# Designing a minibinder against an Erysipelotrichaceae sugar isomerase

The target is a sugar isomerase from Erysipelotrichaceae.

Target sequence: MLIKDRIKNSRLSPAEQGIADFLIEEAERVGQLKAIDVAQATYTSSPAVVRFCHKMGFSGWNEFRDAFYKEAVYLNRHFQDVDPNIPFHKGDSMMEIAGRIATLYTESVEDTMELLDRKELEKAVDILSNARRIAVFAVSNVIYFASEFVYYLEKIDKLVLSPSLNGDVYYNAMRLEKEDAAIILSYSGETSQLRGIVEILHEQNIPYVAITSIGGNSVSDYASAVLNITTREKSYSKIAGYTSAMSFHLILDILYSCLFARDYSKNLDYKISRSRFEKDRGNTRNAILRENTSLSVSEVVRNMNSRKIKK

Starting binder: SIEEIIKELKELRDELGEIMVSQMKELMEKYPDPTNPEGIELADAIIAVFQAPKSAINAIIDKLEELLQ

Structure prediction before any mutation:
Amino acid sequence: MLIKDRIKNSRLSPAEQGIADFLIEEAERVGQLKAIDVAQATYTSSPAVVRFCHKMGFSGWNEFRDAFYKEAVYLNRHFQDVDPNIPFHKGDSMMEIAGRIATLYTESVEDTMELLDRKELEKAVDILSNARRIAVFAVSNVIYFASEFVYYLEKIDKLVLSPSLNGDVYYNAMRLEKEDAAIILSYSGETSQLRGIVEILHEQNIPYVAITSIGGNSVSDYASAVLNITTREKSYSKIAGYTSAMSFHLILDILYSCLFARDYSKNLDYKISRSRFEKDRGNTRNAILRENTSLSVSEVVRNMNSRKIKK
Amino acid sequence: SIEEIIKELKELRDELGEIMVSQMKELMEKYPDPTNPEGIELADAIIAVFQAPKSAINAIIDKLEELLQ
Repeated sequence: MLIKDRIKNSRLSPAEQGIADFLIEEAERVGQLKAIDVAQATYTSSPAVVRFCHKMGFSGWNEFRDAFYKEAVYLNRHFQDVDPNIPFHKGDSMMEIAGRIATLYTESVEDTMELLDRKELEKAVDILSNARRIAVFAVSNVIYFASEFVYYLEKIDKLVLSPSLNGDVYYNAMRLEKEDAAIILSYSGETSQLRGIVEILHEQNIPYVAITSIGGNSVSDYASAVLNITTREKSYSKIAGYTSAMSFHLILDILYSCLFARDYSKNLDYKISRSRFEKDRGNTRNAILRENTSLSVSEVVRNMNSRKIKK
Repeated sequence: SIEEIIKELKELRDELGEIMVSQMKELMEKYPDPTNPEGIELADAIIAVFQAPKSAINAIIDKLEELLQ
């Protein structure tokens, strides 16, 4: 539930309503305010403001302010020129459609980077890096992005339980042990299967990373870390999930890259040795793609390091 | 007291979660093939049976915590 909706759904005294009305009206300036500033503006006290924050489920003014301000700034931002749900219309040319989809992707990347929180990313990387096994959970089309992420994790010697459309998602969750971790990908965060997965993980004290929409949901409720994706799409009144798909893909690439970097030299050696198994990929006349397939893994890695030094 | 009722409700909710996990373990022993349709149907049923009362308990806890404010 969005913080502004939590406020709206709460039973508030007249003093509390005065605080709420001020915060909603001044939402974009709240990041600069102290509790006493709010108290003065609403004819209340700093303790009354802190009690309001506790009632909203926060530990105090600073936690509430930072979360509320971040949410308000995000909600006031709009995609320019392109509607995420209806990015093109009847009669648009192929090149106009291509341009609109490209614009939509660019704005989705920017939106995703604005939502990316350093502390949540650090927690997510710590959890996944230290895990013995990583179980990946997703449903619907999100499974395709999750499966690509699994493929990359295996290139850096991670033990992964892959997502599946079959009935085995609960079995994968039940098999996890305290040394393991999970990652759950869900735009809505409210699918019944993933709610069931969360119940299992929570009861077994398995840490997990949620990649999901803003505003809190069933998938994020017990998550050890939450990475938010763009939240600009309707549930079904849209041509496709363009922005959410791009946002998932970017977040997963960031996670993989951060995990790679945690043990850079080991992961580079392992990845190159594994990728050399497909030697015919180097057989091309395109100089950009071409590989010297006579080189050993050590020689390939050495040459890659020389390229870094050059630029 | 309201605080004692909230504490007992949280304990009941946690106990329901433990029973759910125990039932899922028994299911997996009886249906070790995770693709078995009967096992999948029973897994969905177990999850649904325990989610409903836990959600109701959480709603009651939320209401009681409002009264303490």

Every structure and outcome here comes from computation, and no binding has been measured.

## Step 1

Problem: In the binder, Pro34 rests on target Tyr171 and Gln69 on target Lys55. What follows from Pro34 to Lys and Gln69 to Ser?

Solution: The pair is expected to make little difference, so the starting binder remains the working design. Lys34 keeps the old contact, adds target Asp168 and hydrogen-bonds to target Asn172. Repulsion from nearby target Arg175 may offset this, as may the contacts lost at binder positions 24 and 69.

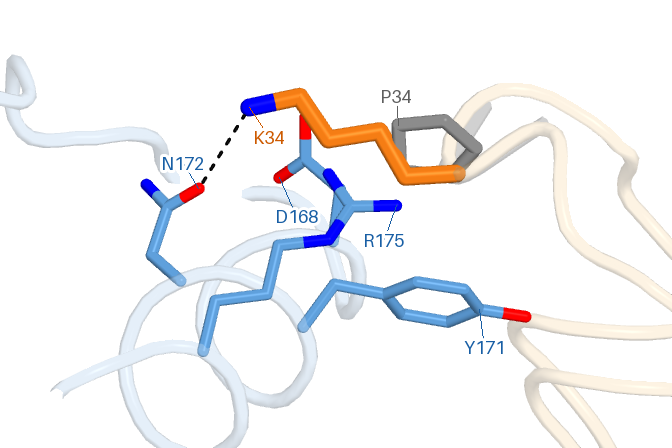
Pro34 to Lys beside target Asp168, Tyr171, Asn172 and Arg175, with the old side chain gray, the new one orange and target residues blue. Dashes in these pictures mark polar contacts in a single prediction; some don't hold up in repeat predictions, and the text doesn't count them.

## Step 2

Problem: Binder Leu27 grazes target Tyr171, Ala43 lies against target Tyr170, and Ile47 meets target Tyr170 and Ile200. How do Leu27 to Val, Ala43 to Glu and Ile47 to Arg fare?

Solution: These replacements are expected to hurt badly and are dropped. The binder can no longer be placed reliably, possibly because two charges land on a largely nonpolar patch.

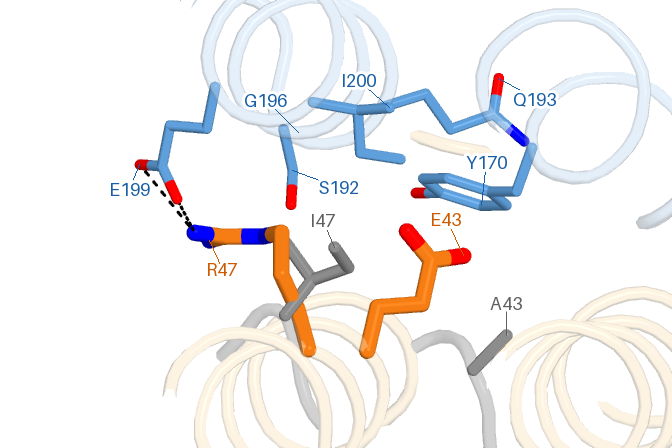
Ile47 to Arg and Ala43 to Glu near target Tyr170, Glu199 and Ile200.

## Step 3

Problem: Binder Met28 touches target Tyr171 and Met174, while the backbone of binder Tyr31 hydrogen-bonds to that same tyrosine. What about Met28 to Lys with Tyr31 to Glu?

Solution: This is expected to hurt, and the working design stands. No dependable binding arrangement emerges. Trading methionine's oily contact for a charge is a plausible cause, though Glu31 may contribute.

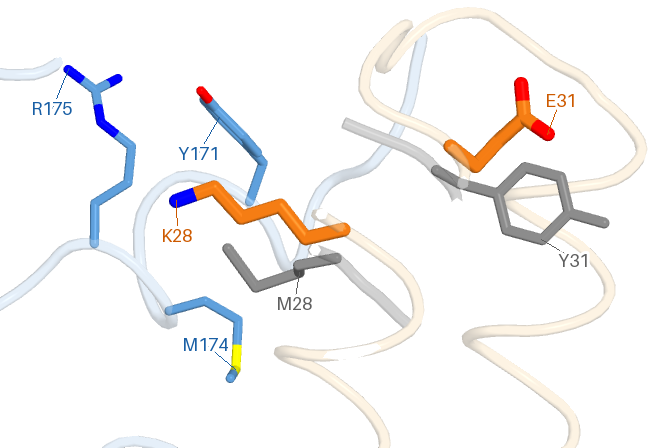
Met28 to Lys and Tyr31 to Glu with target Tyr171, Met174 and Arg175.

## Step 4

Problem: On the binder's second helix, Asp44 hydrogen-bonds to target Tyr170, and Ile47 touches target Tyr170 and Ile200. What do Asp44 to Ile and Ile47 to Val do?

Solution: They are expected to help, and both enter the working design. Ile44 lies against target Gly167 and Tyr170, while Val47 keeps only the tyrosine. Nonpolar packing may suit this patch better than a carboxylate, which is costly to strip of water.

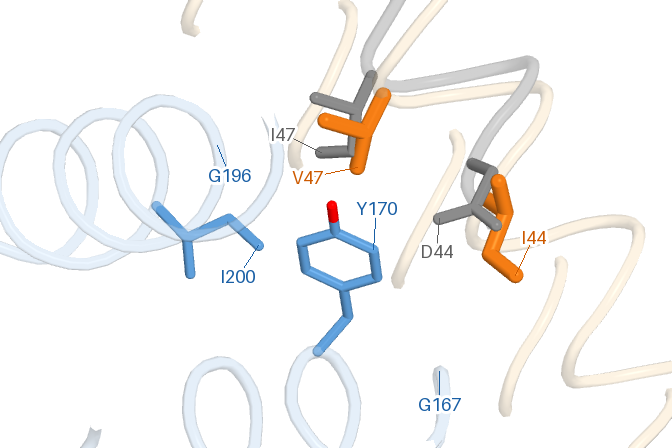
Asp44 to Ile and Ile47 to Val with target Gly167, Tyr170, Gly196 and Ile200.

## Step 5

Problem: Binder Ile40 sits against target Gly167 and Asp168, while binder Phe50 has no lasting target contact. What comes of Ile40 to Gln and Phe50 to Trp?

Solution: The pair is expected to help and is kept. Gln40 has the same neighbors, Trp50 still lacks a steady partner, and binder Met20 picks up target Ile200. Glutamine may be more comfortable beside an aspartate, but the contacts explain little.

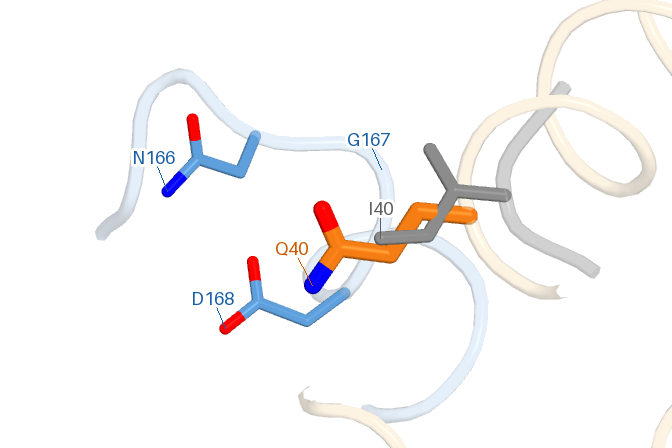
Ile40 to Gln beside target Asn166, Gly167 and Asp168.

## Step 6

Problem: Binder Gln51 hydrogen-bonds to the backbone of target Ser192, and binder Ser55 makes no consistent contact. How does the design respond to Gln51 to Asp and Ser55 to Gln?

Solution: Expected to help as a pair, both are carried forward. Asp51 touches target Ser192 and forms a salt bridge with target Arg195, against which Gln55 also settles. Engaging this arginine probably explains the gain.

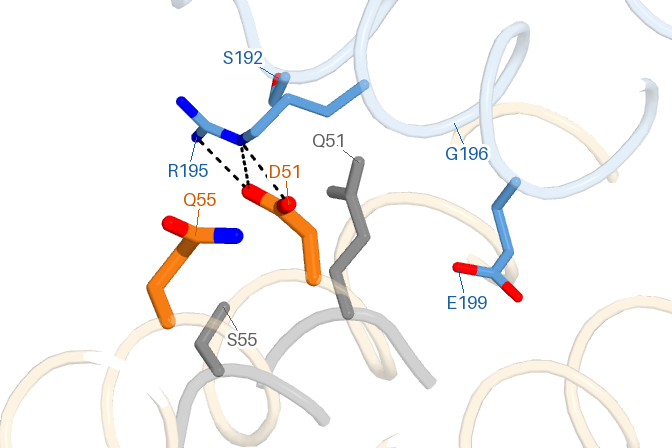
Gln51 to Asp and Ser55 to Gln near target Ser192 and Arg195.

## Step 7

Problem: Binder Ala43 and Val47 both touch target Tyr170. What happens with Ala43 to Leu and Val47 to Leu?

Solution: The change is expected to hurt severely and is discarded. Both leucines keep that contact, with Leu43 adding target Tyr171 and Leu47 target Gly196. The extra bulk may shift the helices out of a close fit, as binder Met20 loses target Ile200.

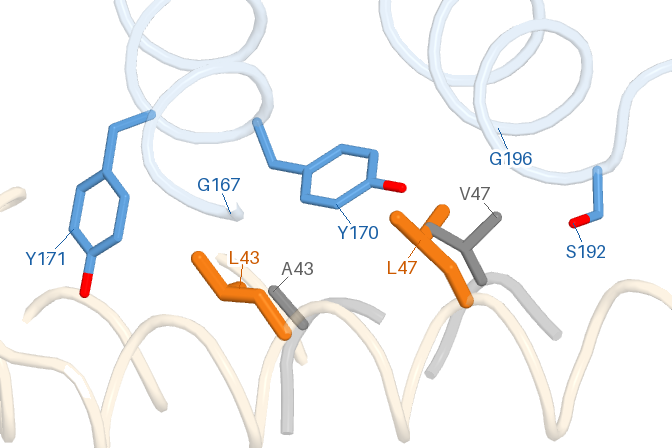
Ala43 to Leu and Val47 to Leu with target Tyr170, Tyr171 and Gly196.

## Step 8

Problem: Binder Gln40 touches target Gly167 and Asp168, here also hydrogen-bonding to the glycine's backbone. Binder Val47 meets target Tyr170. What about Gln40 to Phe and Val47 to Ala?

Solution: Together they are expected to hurt, so neither stays. Both keep their neighbors, but the Phe40 ring cannot make the hydrogen bond, and Ala47 probably covers less of the tyrosine.

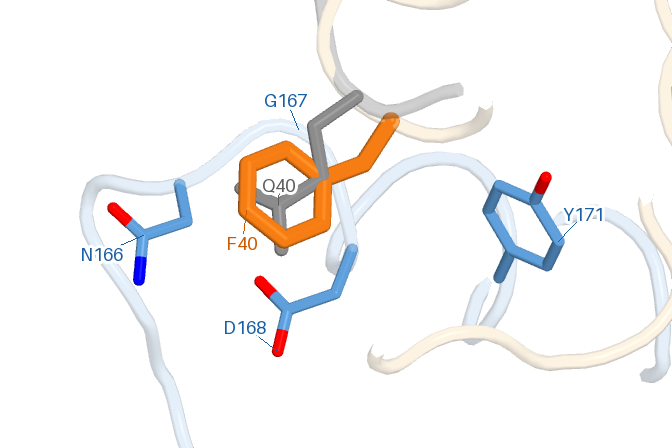
Gln40 to Phe near target Gly167, Asp168 and Tyr171.

## Step 9

Problem: Binder Met20 lies on target Glu199 and Ile200, and binder Pro34 on target Tyr171. What is the effect of Met20 to Trp and Pro34 to Glu?

Solution: The pair is expected to hurt and is set aside. Trp20 adds target Gly196, while Glu34 adds target Asp168 and a salt bridge to target Arg175. Tryptophan may be too large, or placing two acids together may cost more than the bridge returns.

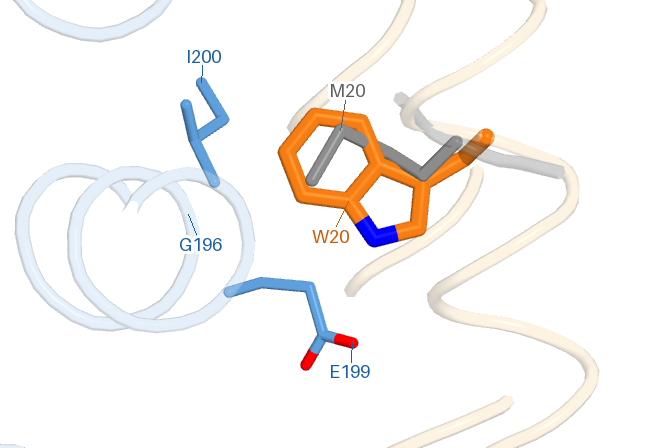
Met20 to Trp with target Gly196, Glu199 and Ile200.

## Step 10

Problem: Binder Asp33 only brushes target Tyr171, and binder Glu66 has no regular target partner. How do Asp33 to Phe and Glu66 to Asn fare?

Solution: They are expected to hurt, leaving the working design unchanged. Phe33 remains marginal, Asn66 skims target Asn9 and Arg11, and binder Trp50 gains target Arg195, Gly196 and Glu199. These contacts do not account for the loss.

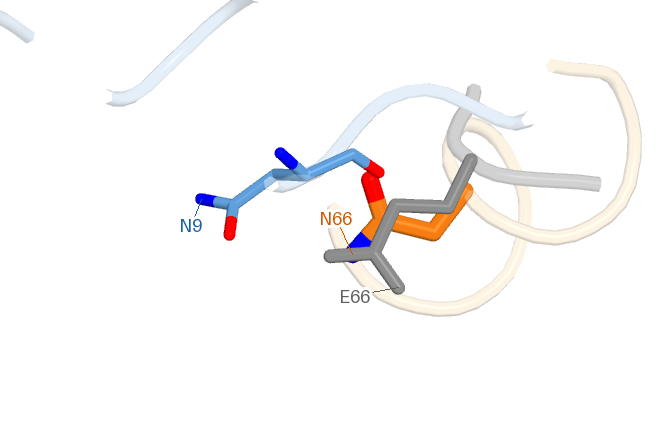
Glu66 to Asn near target Asn9.

## Step 11

Problem: Binder Glu18 sits near target Glu203, while binder Glu29 makes no steady contact. What do Glu18 to Lys and Glu29 to Ala bring?

Solution: This is expected to help, and both join the working design. Lys18 rests against target Glu203, and Ala29 remains without a partner. Relief of repulsion between the neighboring acids is the likeliest reason, although no salt bridge appears.

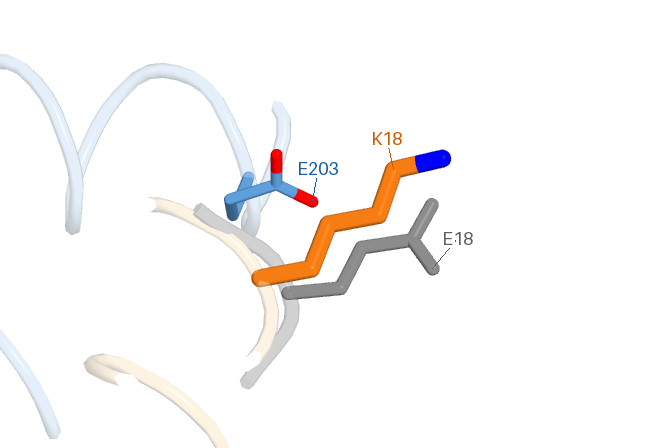
Glu18 to Lys beside target Glu203.

## Step 12

Problem: Binder Met24 touches target Tyr170 and Met174, and binder Lys25 also leans on that methionine. What follows from Met24 to Leu and Lys25 to Arg?

Solution: Little change is expected, and neither is adopted. Leu24 trades target Tyr170 for Ile200, while Arg25 only grazes target Met174 and Gln204. One nonpolar contact may roughly substitute for another.

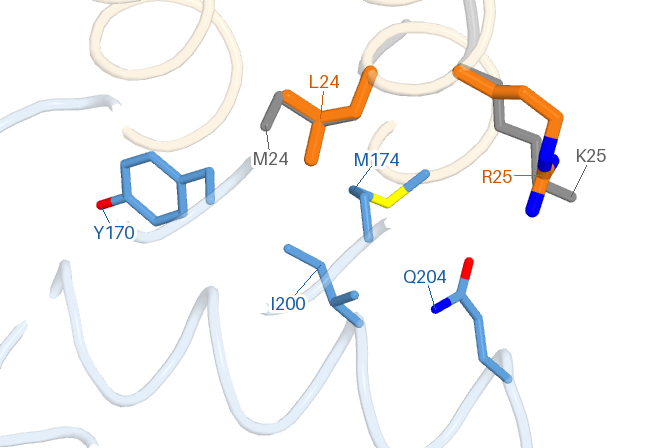
Met24 to Leu and Lys25 to Arg with target Tyr170, Met174, Ile200 and Gln204.

## Step 13

Problem: Binder Val21 nestles among target Met174, Glu199, Ile200 and Glu203, and binder Gln40 meets target Gly167 and Asp168. What about Val21 to Glu with Gln40 to Ala?

Solution: The combination is expected to hurt greatly and is dropped. The binder's placement becomes uncertain. Glu21 would put a negative charge in a partly oily site beside two target acids, and Ala40 would give up glutamine's reach.

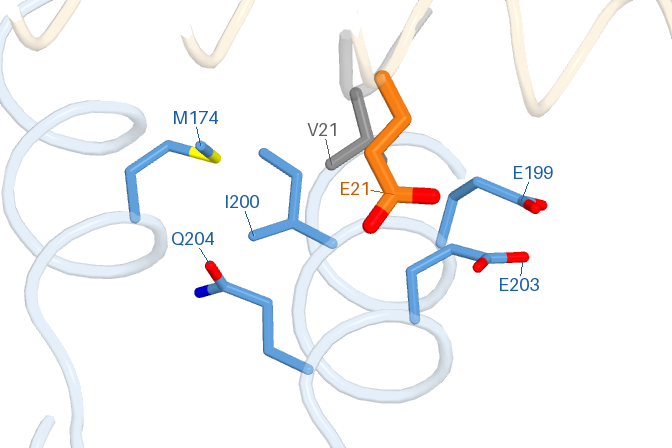
Val21 to Glu, overlaid on the earlier design's pose, among target Met174, Glu199, Ile200 and Glu203.

## Step 14

Problem: Target Tyr171 hydrogen-bonds to the backbone of binder Tyr31 and touches binder Pro34. Binder Lys54 forms a salt bridge with target Glu199. How do Tyr31 to Gly, Pro34 to Glu and Lys54 to Arg fare?

Solution: They are expected to hurt sharply, and none is kept. Arg54 preserves the bridge, and Glu34 again meets target Asp168 and Arg175. Gly31 loses its contact, while the backbones of binder Pro32 and Gly39 bond to target Tyr171 instead. Glycine may loosen the loop, though Glu34 is also a suspect.

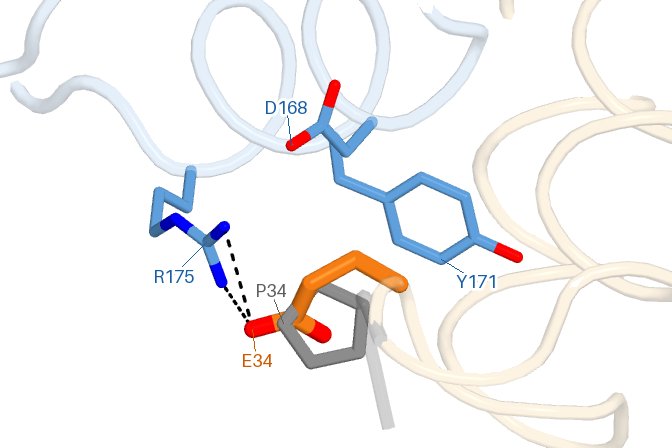
Pro34 to Glu with target Asp168, Tyr171 and Arg175.

## Step 15

Problem: Binder Leu27 lightly touches target Tyr171, and the backbone of binder Leu68 hydrogen-bonds to target Arg11. What comes of Leu27 to Tyr and Leu68 to Phe?

Solution: The pair is expected to hurt and is left out. Tyr27 finds no steady partner, Phe68 hardly reaches the arginine, and binder Gln69 loses target Asn9. The rings may disturb local packing, but the evidence is thin.

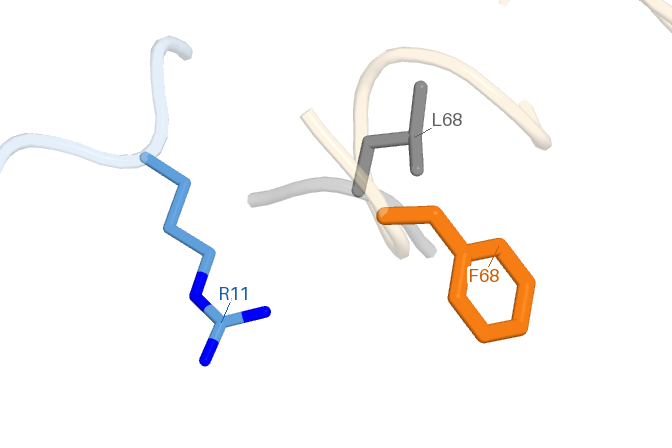
Leu68 to Phe near target Arg11.

## Step 16

Problem: Binder Ile44 lies on target Gly167, while binder Asp33 and Leu67 skim target Tyr171 and Arg11, respectively. What happens with Asp33 to Leu, Ile44 to Phe and Leu67 to Tyr?

Solution: The set is expected to hurt badly, so the working design stands. Phe44 spreads over target Asn166, Gly167 and Tyr170, Leu33 stays marginal, and Tyr67 has no lasting contact. Crowding by Phe44 is one possible cause.

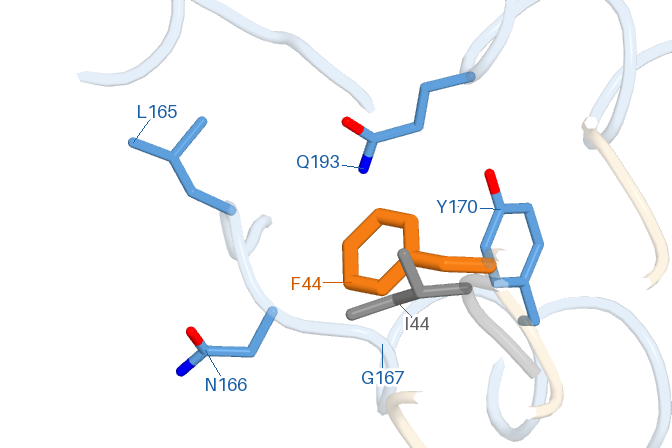
Ile44 to Phe near target Asn166, Gly167 and Tyr170.

## Step 17

Problem: Binder Met20 touches target Gly196, Glu199 and Ile200, binder Pro34 rests on target Tyr171, and binder Leu68 bonds through its backbone to target Arg11. What about Met20 to Tyr, Pro34 to Lys and Leu68 to Gln?

Solution: The three are expected to help and are carried forward. Tyr20 keeps methionine's neighbors and hydrogen-bonds to the backbone of target Gly196. Lys34 adds target Asp168 and a hydrogen bond to target Asn172, and binder Trp50 settles onto the target, while binder Gln68 and Lys18 lose contact. Since Lys34 came with no clear gain in step 1, Tyr20 is a plausible contributor, but its effect is not isolated.

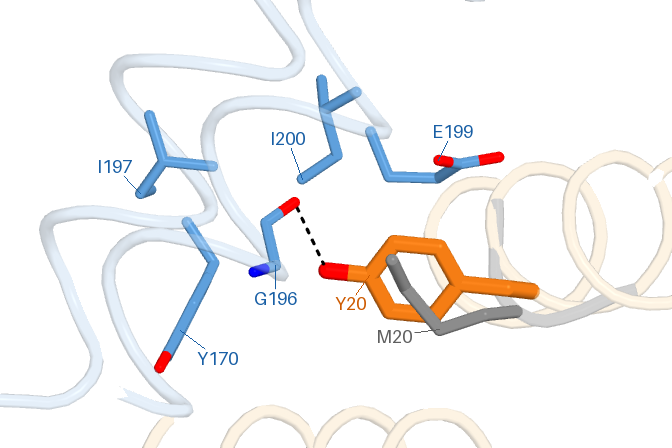
Met20 to Tyr near target Gly196, Glu199 and Ile200.

## The final design

Step 17 gives the best design overall, predicted to bind far better than the start, with a confidently modelled interface.

Final sequence: SIEEIIKELKELRDELGKIYVSQMKELMAKYPDKTNPEGQELAIAIVAVWDAPKQAINAIIDKLEELQQ

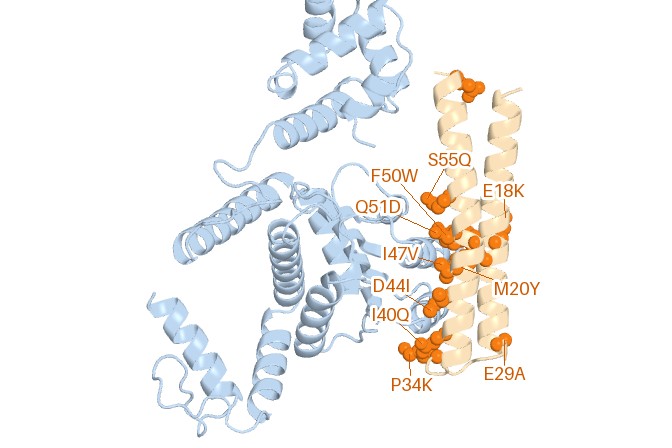
The final complex, with the target pale blue, the binder pale orange and side chains that differ from the start as orange spheres.

## What this target wants

The predictions favor a nonpolar center over target Tyr170, Tyr171, Met174 and Ile200. The binder supplies Val21, Met24 and Met28 from one helix and compact Ala43 and Val47 from the other, with Ile44 covering target Gly167. Leucine appears tolerable at binder position 24.

Around that center, they favor matched polar groups. Binder Tyr20 and Gln40 hydrogen-bond to the backbones of target Gly196 and Gly167. Binder Trp50, Asp51 and Gln55 gather at target Arg195, and binder Lys54 pairs with target Glu199. In the binder's loop, the Tyr31 backbone holds target Tyr171, and Lys34 reaches target Asp168 and Asn172.

They disfavor binders with charges at positions 21, 28, 43 or 47, acids at 18 or 34, leucines at both 43 and 47, phenylalanine at 40 or 44, or glycine at 31. Because the replacements came in groups, each preference is an inference. Several variants gain contacts yet are predicted to bind worse, so suitable size and charge appear to matter more than touching more of the target.